# An antibody Fv against a Selenomonas excisionase-family protein

The starting design is an antibody Fv modelled against a DNA binding domain-containing protein of the excisionase family from Selenomonas. Residues are numbered sequentially along each chain.

Target: MLYEQKILLTVKEFAKVSGLGETCIRNLVRVDGFPVLKNGRKYMIHRQAADKWLEEQAKGTGGHRAAV

Starting design: VH: QVQLVQSGAEVKKPGASVKVSCKASGYTFTSYGINWVRQAPGQGLEWMGWINPGSGDTDYAQKVQGRVTMTADTSTSTAYMDLRSLRSDDTAVYYCARELHPFSEDGREVWGQGTTVTVSS VL: DIVMTQTPLSLSVTPGQPASISCKSSQSLVDGDGFIMLEWYLQKPGQPPQLLIYEGSYRASGVPDRFSGSGSGTDFTLKISRVEAEDVGIYYCMQGSLPTSTFGQGTKVEIK

Modelled complex:
Amino acid sequence: MLYEQKILLTVKEFAKVSGLGETCIRNLVRVDGFPVLKNGRKYMIHRQAADKWLEEQAKGTGGHRAAV
Amino acid sequence: QVQLVQSGAEVKKPGASVKVSCKASGYTFTSYGINWVRQAPGQGLEWMGWINPGSGDTDYAQKVQGRVTMTADTSTSTAYMDLRSLRSDDTAVYYCARELHPFSEDGREVWGQGTTVTVSS
Amino acid sequence: DIVMTQTPLSLSVTPGQPASISCKSSQSLVDGDGFIMLEWYLQKPGQPPQLLIYEGSYRASGVPDRFSGSGSGTDFTLKISRVEAEDVGIYYCMQGSLPTSTFGQGTKVEIK
């Protein structure tokens, strides 16, 4: 599937590849440091940076407030 | 500091065209959309359209579709709104506004000072 | 285009008292990713509009916490917990659903 090659994902697309729910991801895009940018009127998630960010949250015991 | 500076007041006759400019400074012009909003004397706000300066994509309000063209010149960081076939009810103050990005450092939407366009015979 | 209907169109408020403004849309403002595409603006006399609330309930930077937005779907409310003299002006809701945006008619808030 060509979706796995995208650099920038919508909330729905990131939900499909990450295993997180859409509501969780909508909250994450407002968390300081979560790697998003706005393309016009839509939030777009940088896939590789978001994967790394989630990895750091899973390792950390005192990390940033999780949206989940 | 983020600024939007608009061109000066215009007086036009019915049937003419007007082109309002909106010069951006203090930020990356292509990273934020620009809305155009007008306000007739004593009336409320009316959204006219939007442009993505990076892609050139536009959306226009149904009421002005076919009479308006919005463009952006990335070399001068300037957005333009061209309104054609002017009518007396196009008399208004015209604003450009940079859209908000919630994670931007200044955290706010930025508006131009407004451009008065008067259409009279 | 989505129709936005504000009520009331005018408010006269004693300083220090709460105010509440309603905005109803002709269609749901929840986008394909679940974001609420609703903003609130204040236009003070003689000034351009300024953003107060985005995405239904989030305050823009520098906006006092006496302003709050709520609602989802088609029904939205702006509340001012204690109206101050500097809050006088015309309040507008605006929908930002693609492809177009639409303002409500405005609500004039004044001090009595």
């Amino acid at each position: 599937m060509l979706y796995e090659q995208k650099i920038l994902l919508t909330v729905k697309e990131f939900a499909k590849v990450s295993g997180l729910g859409e509501t969780c991801i909508r909250n994450l895009v407002r968390v300081d440091g979560f790697p998003v940018l706005k393309n016009g009127r839509k939030y777009m998630i940088h896939r590789q940076a978001a994967d790394k960010w989630l990895e750091e949250q899973a390792k950390g015991t005192g990390g940033h407030r999780a949206a989940v | 500091q983020v600024q939007l500076v608009q061109s000066g007041a215009e007086v036009k006759k019915p049937g003419a065209s007007v082109k309002v400019s909106c010069k951006a400074s203090g930020y990356t012009f292509t990273s934020y959309g620009i809305n155009w909003v007008r306000q007739a004397p004593g009336q409320g706000l009316e959204w006219m359209g939007w442009i993505n300066p990076g892609s050139g994509d536009t959306d226009y309000a149904q009421k002005v579709q076919g009479r308006v063209t919005m463009t952006a010149d990335t070399s001068t960081s300037t957005a333009y709104m061209d309104l054609r076939s002017l009518r007396s009810d196009d008399t208004a103050v015209y604003y450009c506004a940079r859209e908000l990005h919630p994670f931007s450092e200044d955290g706010r939407e930025v508006w131009g000072q407004g451009t008065t366009v008067t259409v009279s015979s | 285009d989505i129709v936005m209907t504000q009520t009331p169109l005018s408010l006269s408020v004693t300083p220090g008292q709460p105010a509440s403004i309603s905005c109803k849309s002709s269609q749901s403002l929840v986008d394909g990713d679940g974001f609420i595409m609703l903003e609130w603006y204040l236009q003070k006399p003689g000034q351009p509009p300024q953003l107060l609330i985005y995405e239904g309930s989030y305050r823009a930077s520098g906006v006092p916490d006496r302003f709050s937005g709520s609602g989802s779907g088609t029904d939205f409310t702006l509340k001012i917990s204690r109206v101050e003299a500097e809050d006088v002006g015309i309040y507008y809701c605006m929908q930002g659903s693609l492809p177009t945006s639409t303002f409500g008619q405005g609500t004039k808030v004044e001090i009595k």

The light chain sits against the target's helices. Light Phe35 rests on target Val11, Arg26, Val29 and Tyr43, while light Asp33 and Glu55 form salt bridges with target Lys42 and Arg30, respectively. Heavy CDR3 lies across the strands at target Val36, Lys38 and Tyr43, and both chains meet the loop carrying target Arg41.

All structures and outcomes here come from computational predictions of the interface, not from measurement.

## Light CDR1 and the target helices

Round 1 combines light Asp33Tyr and Phe35Val, and predicted affinity falls. The variant cannot be placed reliably on the target, so its contacts are unknown. Removing the charge that pairs with target Lys42 and shrinking the ring against the helices could both contribute.

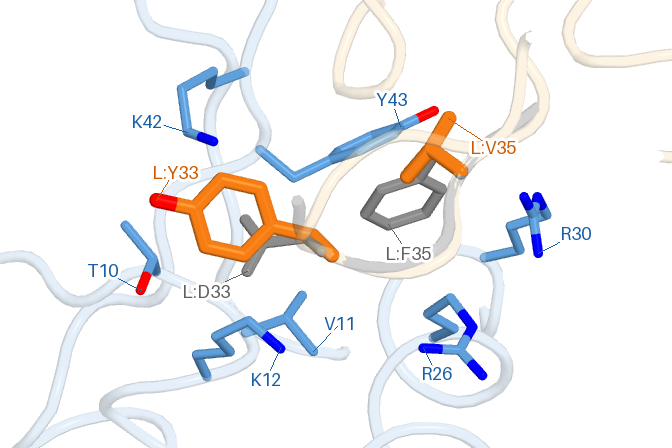
Light Asp33Tyr and Phe35Val are laid onto the parent's pose near target Val11, Arg26 and Lys42, with old side chains gray, new ones orange and target residues blue. Throughout, dashed lines are the polar contacts of just the one model drawn; the discussion ignores those that don't recur across predictions.

In round 2, light Gly32Ser comes out ahead in the prediction and becomes the parent. The backbone hydrogen bond to target Lys12 persists, and serine adds one to target Lys42. Its small hydroxyl group probably helps by reaching the lysine without crowding it.

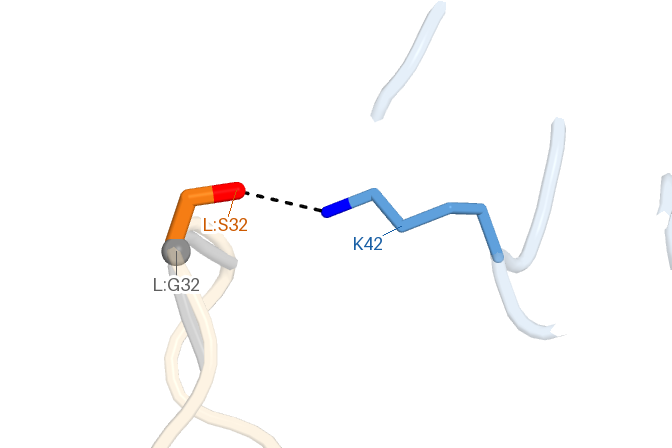
Light Gly32Ser is shown with target Lys42.

Round 3 tries light Phe35Leu, and predicted affinity decreases sharply. No dependable binding geometry emerges. Leucine is hydrophobic too, but its branched shape may be a poor replacement for a flat ring among target Val11, Arg26, Val29 and Tyr43.

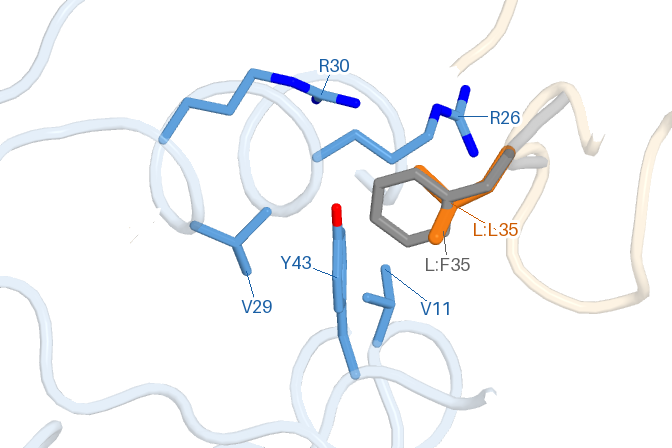
Light Phe35Leu is shown with target Val11, Arg26, Val29 and Tyr43.

## The CDR3 loops and the target strands

With heavy Phe103Pro and light Thr100Ser in round 4, predicted affinity is essentially unchanged, and the parent stays. Proline keeps the contact with target Val36 but gives up Leu37, Lys38 and Tyr43. Light Ser100 gains a backbone hydrogen bond to target Arg41, which threonine only grazed, so the effects may offset each other.

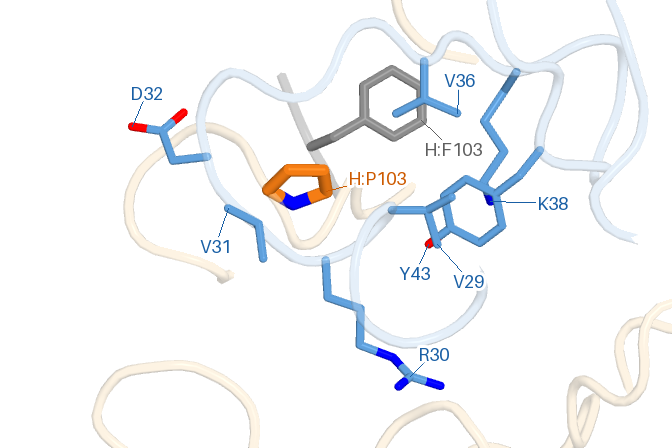
Heavy Phe103Pro is shown with target Val36, Lys38 and Tyr43.

Round 5 introduces heavy Glu109Gln and light Ser97Leu, and predicted affinity rises. Both are carried forward. Heavy position 109 has no persistent target contact before or after, and light position 97 loses a marginal one with target Arg41. The contacts do not explain this gain.

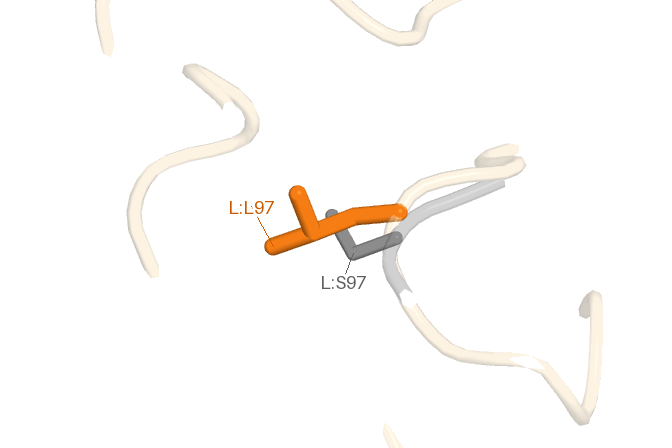
Light Ser97Leu is shown with no target residue close enough to draw.

Heavy Trp50Tyr and Pro102Met, paired in round 6, are disfavored by the calculation. Tyrosine scarcely reaches target Gly40, where tryptophan lay. Methionine keeps target Tyr43 and adds Arg30, but heavy Leu100 and His101 lose their hold on target Lys38. Either the smaller ring or a loop no longer stiffened by proline could be responsible.

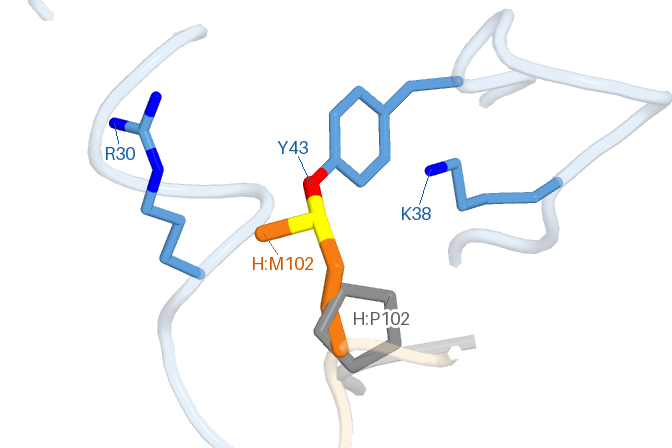
Heavy Pro102Met is shown with target Arg30, Lys38 and Tyr43.

## Around target Arg41 and Lys42

Round 7 brings light Asp31Leu and Met37Glu, and predicted affinity is much lower. In the parent, light Asp31 forms a salt bridge with target Lys42 and light Met37 lies against target Arg41. The variant's placement is uncertain, but leucine cannot form that bridge, and glutamate may be costly to bury.

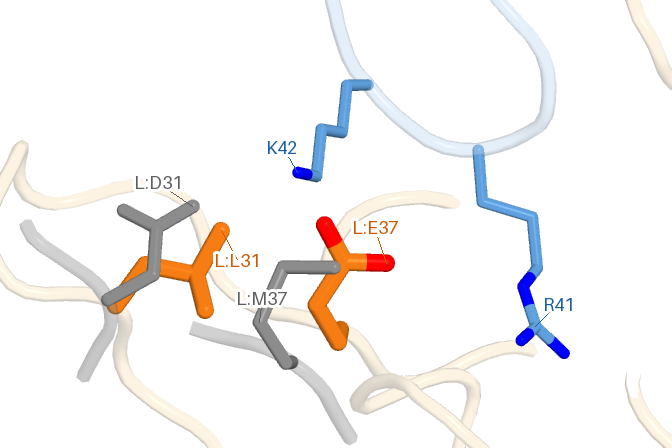
Light Asp31Leu and Met37Glu are shown with target Arg41 and Lys42.

In round 8, light Ser32Arg with Leu98Gln comes out behind in the prediction. Arginine retains the backbone bond to target Lys12 but replaces the hydrogen bond to target Lys42 with a nearby positive charge, and light Asp33 loses its salt bridge to that lysine. Repulsion is a plausible cause, though light Gln98 also trades a backbone bond to target Arg41 for packing.

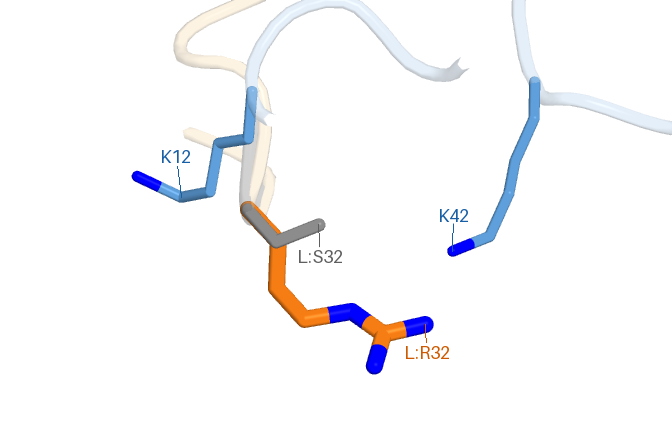
Light Ser32Arg is shown with target Lys12 and Lys42.

Heavy Leu100Asp and light Gly96Met leave predicted affinity about level in round 9, and neither is kept. Methionine preserves the backbone bond to target Arg41 and adds packing there, while aspartate loses the backbone bond to target Lys38. Heavy Trp50 also leaves target Gly40, and light Pro99 loses its bond to target Arg41. Gains and losses seem to balance.

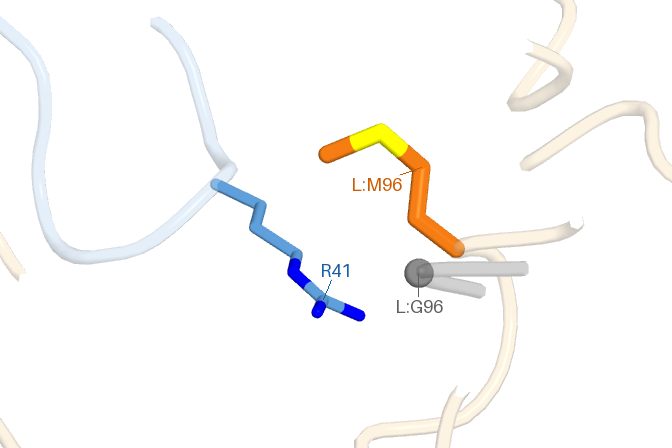
Light Gly96Met is shown with target Arg41.

## Target Arg30, Tyr43 and the neighboring loops

Round 10 makes light Phe35Tyr, and predicted affinity falls steeply. The ring still meets target Val11, Arg26 and Tyr43 but no longer Val29. Tyrosine differs only by a hydroxyl, which suggests that this site has little tolerance for added bulk or polarity.

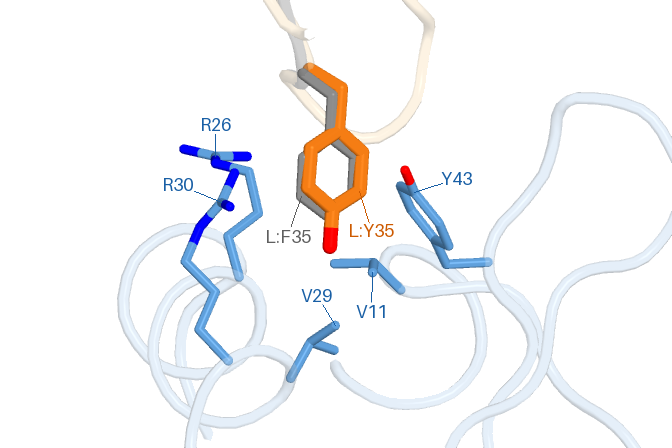
Light Phe35Tyr is shown with target Val11, Arg26, Val29 and Tyr43.

With light Tyr58Phe and Leu98Glu in round 11, predicted affinity increases, and both enter the parent. Phenylalanine still lies against target Arg30, without tyrosine's hydrogen bond. Where leucine bonded to target Arg41 through its own backbone, glutamate bonds to the arginine's backbone and packs against it. An acidic group plausibly suits this basic loop, although neither substitution is tested alone.

Heavy CDR3 adjusts as well. Its Pro102 reaches target Arg30, and the backbones of its Phe103 and Glu105 bond to target Gly33 and Asp32, respectively, while its Leu100 loses the bond to target Lys38.

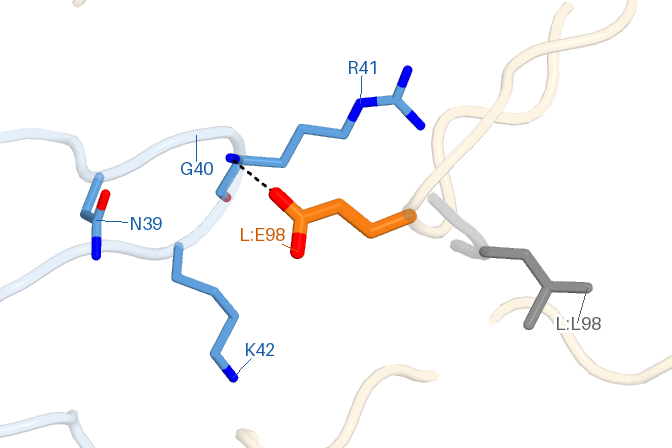
Light Leu98Glu is shown with target Asn39, Gly40, Arg41 and Lys42.

## Along heavy CDR3

Round 12 pairs heavy His101Leu with Phe103Lys, and predicted affinity is lower. Leucine only brushes target Lys38, which histidine packed against. Lysine keeps target Val36 and bonds to the backbone of target Phe34, but loses the Gly33 bond and the contacts with Leu37, Lys38 and Tyr43. New interactions elsewhere, including a salt bridge from heavy Glu99 to target Arg41, apparently fail to compensate.

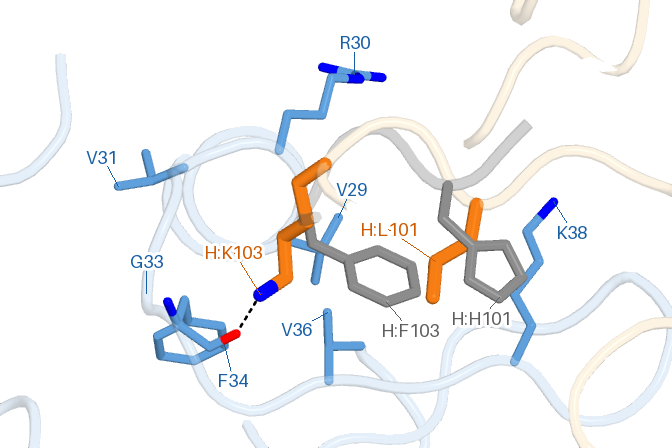
Heavy His101Leu and Phe103Lys are shown with target Gly33, Phe34, Val36 and Lys38.

In round 13, heavy Pro102Ala and light Tyr54Phe are strongly disfavored by the calculation. Alanine keeps target Tyr43 but loses Arg30, and neighboring heavy Phe103 lets go of target Gly33, Lys38 and Tyr43. Proline may hold this loop in shape. The light framework substitution, which removes a faint contact with target Arg30, could also contribute.

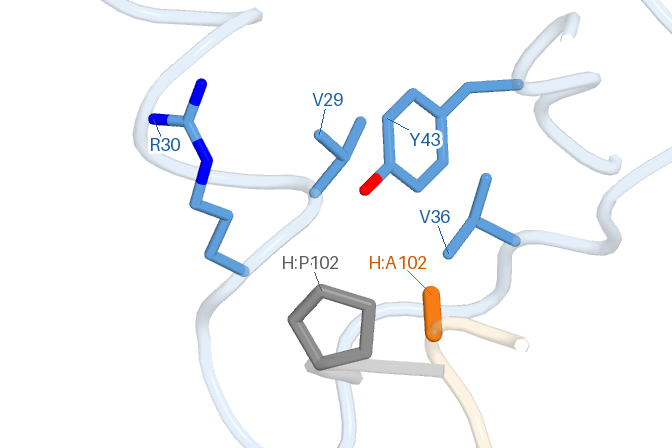
Heavy Pro102Ala is shown with target Val29, Arg30, Val36 and Tyr43.

Heavy Phe103Glu with light Gly96Phe comes out far behind in the prediction in round 14. Of the heavy ring's target contacts, glutamate keeps only Val36. Heavy Glu105 also parts from target Asp32, and light Glu55 stops packing against target Tyr43. Light Phe96 retains the backbone bond to target Arg41 and adds packing, as methionine did. A charge on the strand's hydrophobic surface seems the likelier problem, but the pair leaves this open.

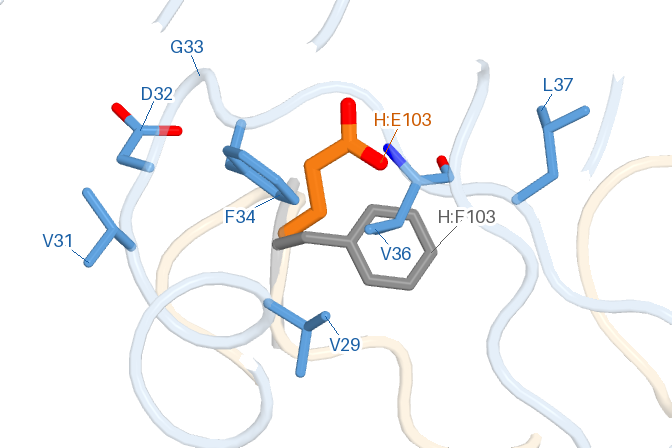
Heavy Phe103Glu is shown with target Asp32, Gly33, Val36 and Leu37.

## The light chain and the target's basic residues

Round 15 tests light Glu55Val, and predicted affinity decreases greatly. Valine still touches target Tyr43 but can make neither the hydrogen bond to it nor the salt bridge to target Arg30. The Fv shifts, gaining heavy CDR2 contacts with target Arg41 while heavy CDR3 loses contacts with target Arg30, Gly33 and Lys38. The glutamate appears to help set the orientation of the whole Fv.

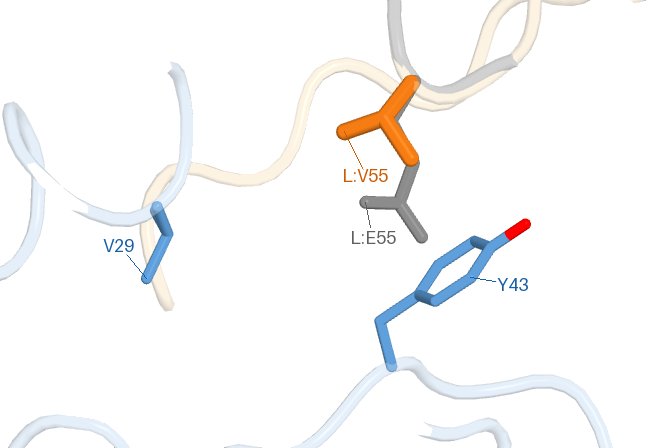
Light Glu55Val is shown near target Val29 and Tyr43, with the parent laid onto the new pose.

In round 16, light Asp33Tyr is tried alone, and predicted affinity is far lower. The prediction settles on no trustworthy arrangement. In the parent, aspartate touches target Val11, makes hydrogen bonds with Lys12 and Arg26, and pairs with Lys42. A large neutral ring probably cannot sustain that compact network.

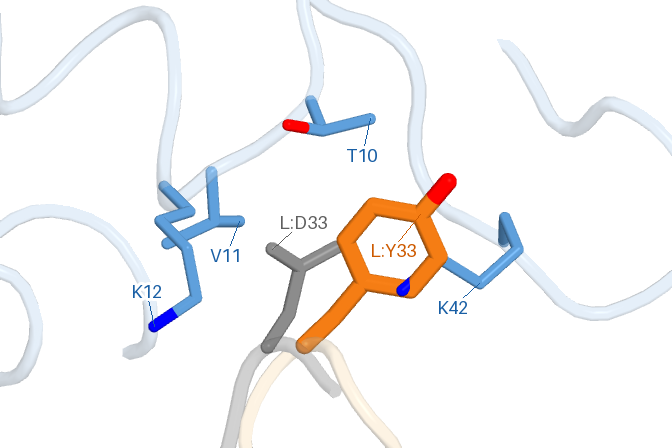
Light Asp33Tyr is laid onto the parent's pose near target Thr10, Val11, Lys12 and Lys42.

Round 17 combines light Met37Thr and Glu55Tyr, and predicted affinity falls markedly. The modelled complex is too uncertain to assign new contacts. Methionine only skimmed target Arg41, whereas glutamate engaged target Arg30 and Tyr43. Losing that acidic group would fit the result with valine, though threonine may add to the cost.

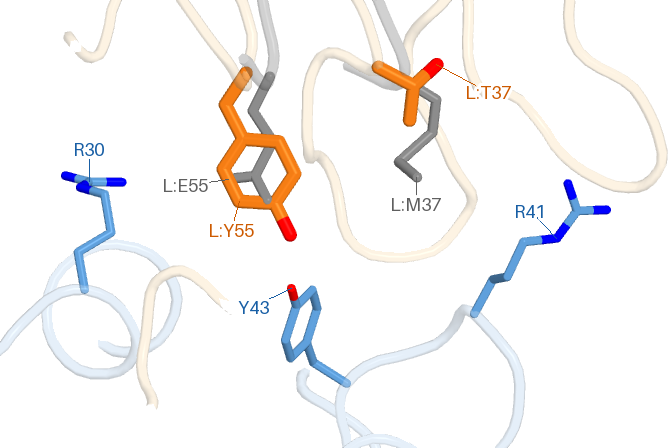
Light Met37Thr and Glu55Tyr are shown with target Arg30, Arg41 and Tyr43.

## The whole interface

The best design is the parent established in round 11, carrying heavy Glu109Gln and light Gly32Ser, Tyr58Phe, Ser97Leu and Leu98Glu. Its predicted affinity is far higher than that of the starting design, and its interface is modelled with confidence.

Final design: VH: QVQLVQSGAEVKKPGASVKVSCKASGYTFTSYGINWVRQAPGQGLEWMGWINPGSGDTDYAQKVQGRVTMTADTSTSTAYMDLRSLRSDDTAVYYCARELHPFSEDGRQVWGQGTTVTVSS VL: DIVMTQTPLSLSVTPGQPASISCKSSQSLVDSDGFIMLEWYLQKPGQPPQLLIYEGSFRASGVPDRFSGSGSGTDFTLKISRVEAEDVGIYYCMQGLEPTSTFGQGTKVEIK

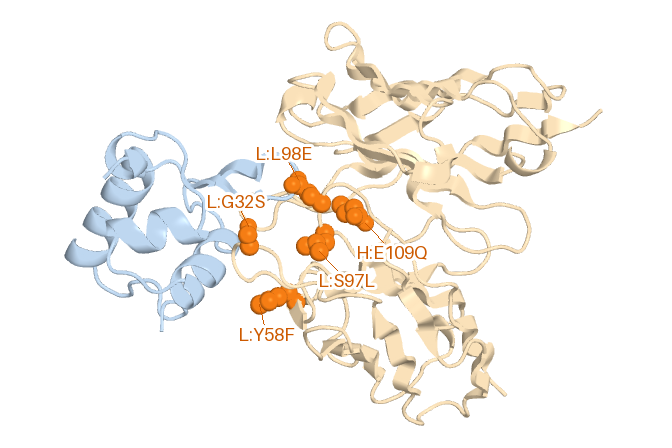
The final complex shows the target in pale blue and the Fv in pale orange, with side chains that differ from the start as orange spheres.

Against this target, the predictions favor acidic and small polar groups facing its basic residues, with closely fitting rings on its hydrophobic patches. Single substitutions give the clearest support to light Phe35 against the helices, light Asp33 and Ser32 beside target Lys42, and light Glu55 between target Arg30 and Tyr43.

Paired substitutions suggest, less firmly, keeping light Asp31 near target Lys42, light Glu98 at target Arg41, a ring at light 58 against target Arg30, and a rigid heavy Pro102. Heavy Phe103 covers the strands broadly, although proline there is tolerated in one pairing.

The predictions favor avoiding smaller or hydroxyl-bearing replacements for light Phe35 and any loss of the acidic groups at light 33 and 55. More tentatively, they argue against a positive charge beside target Lys42 and a charge of either sign at heavy 103.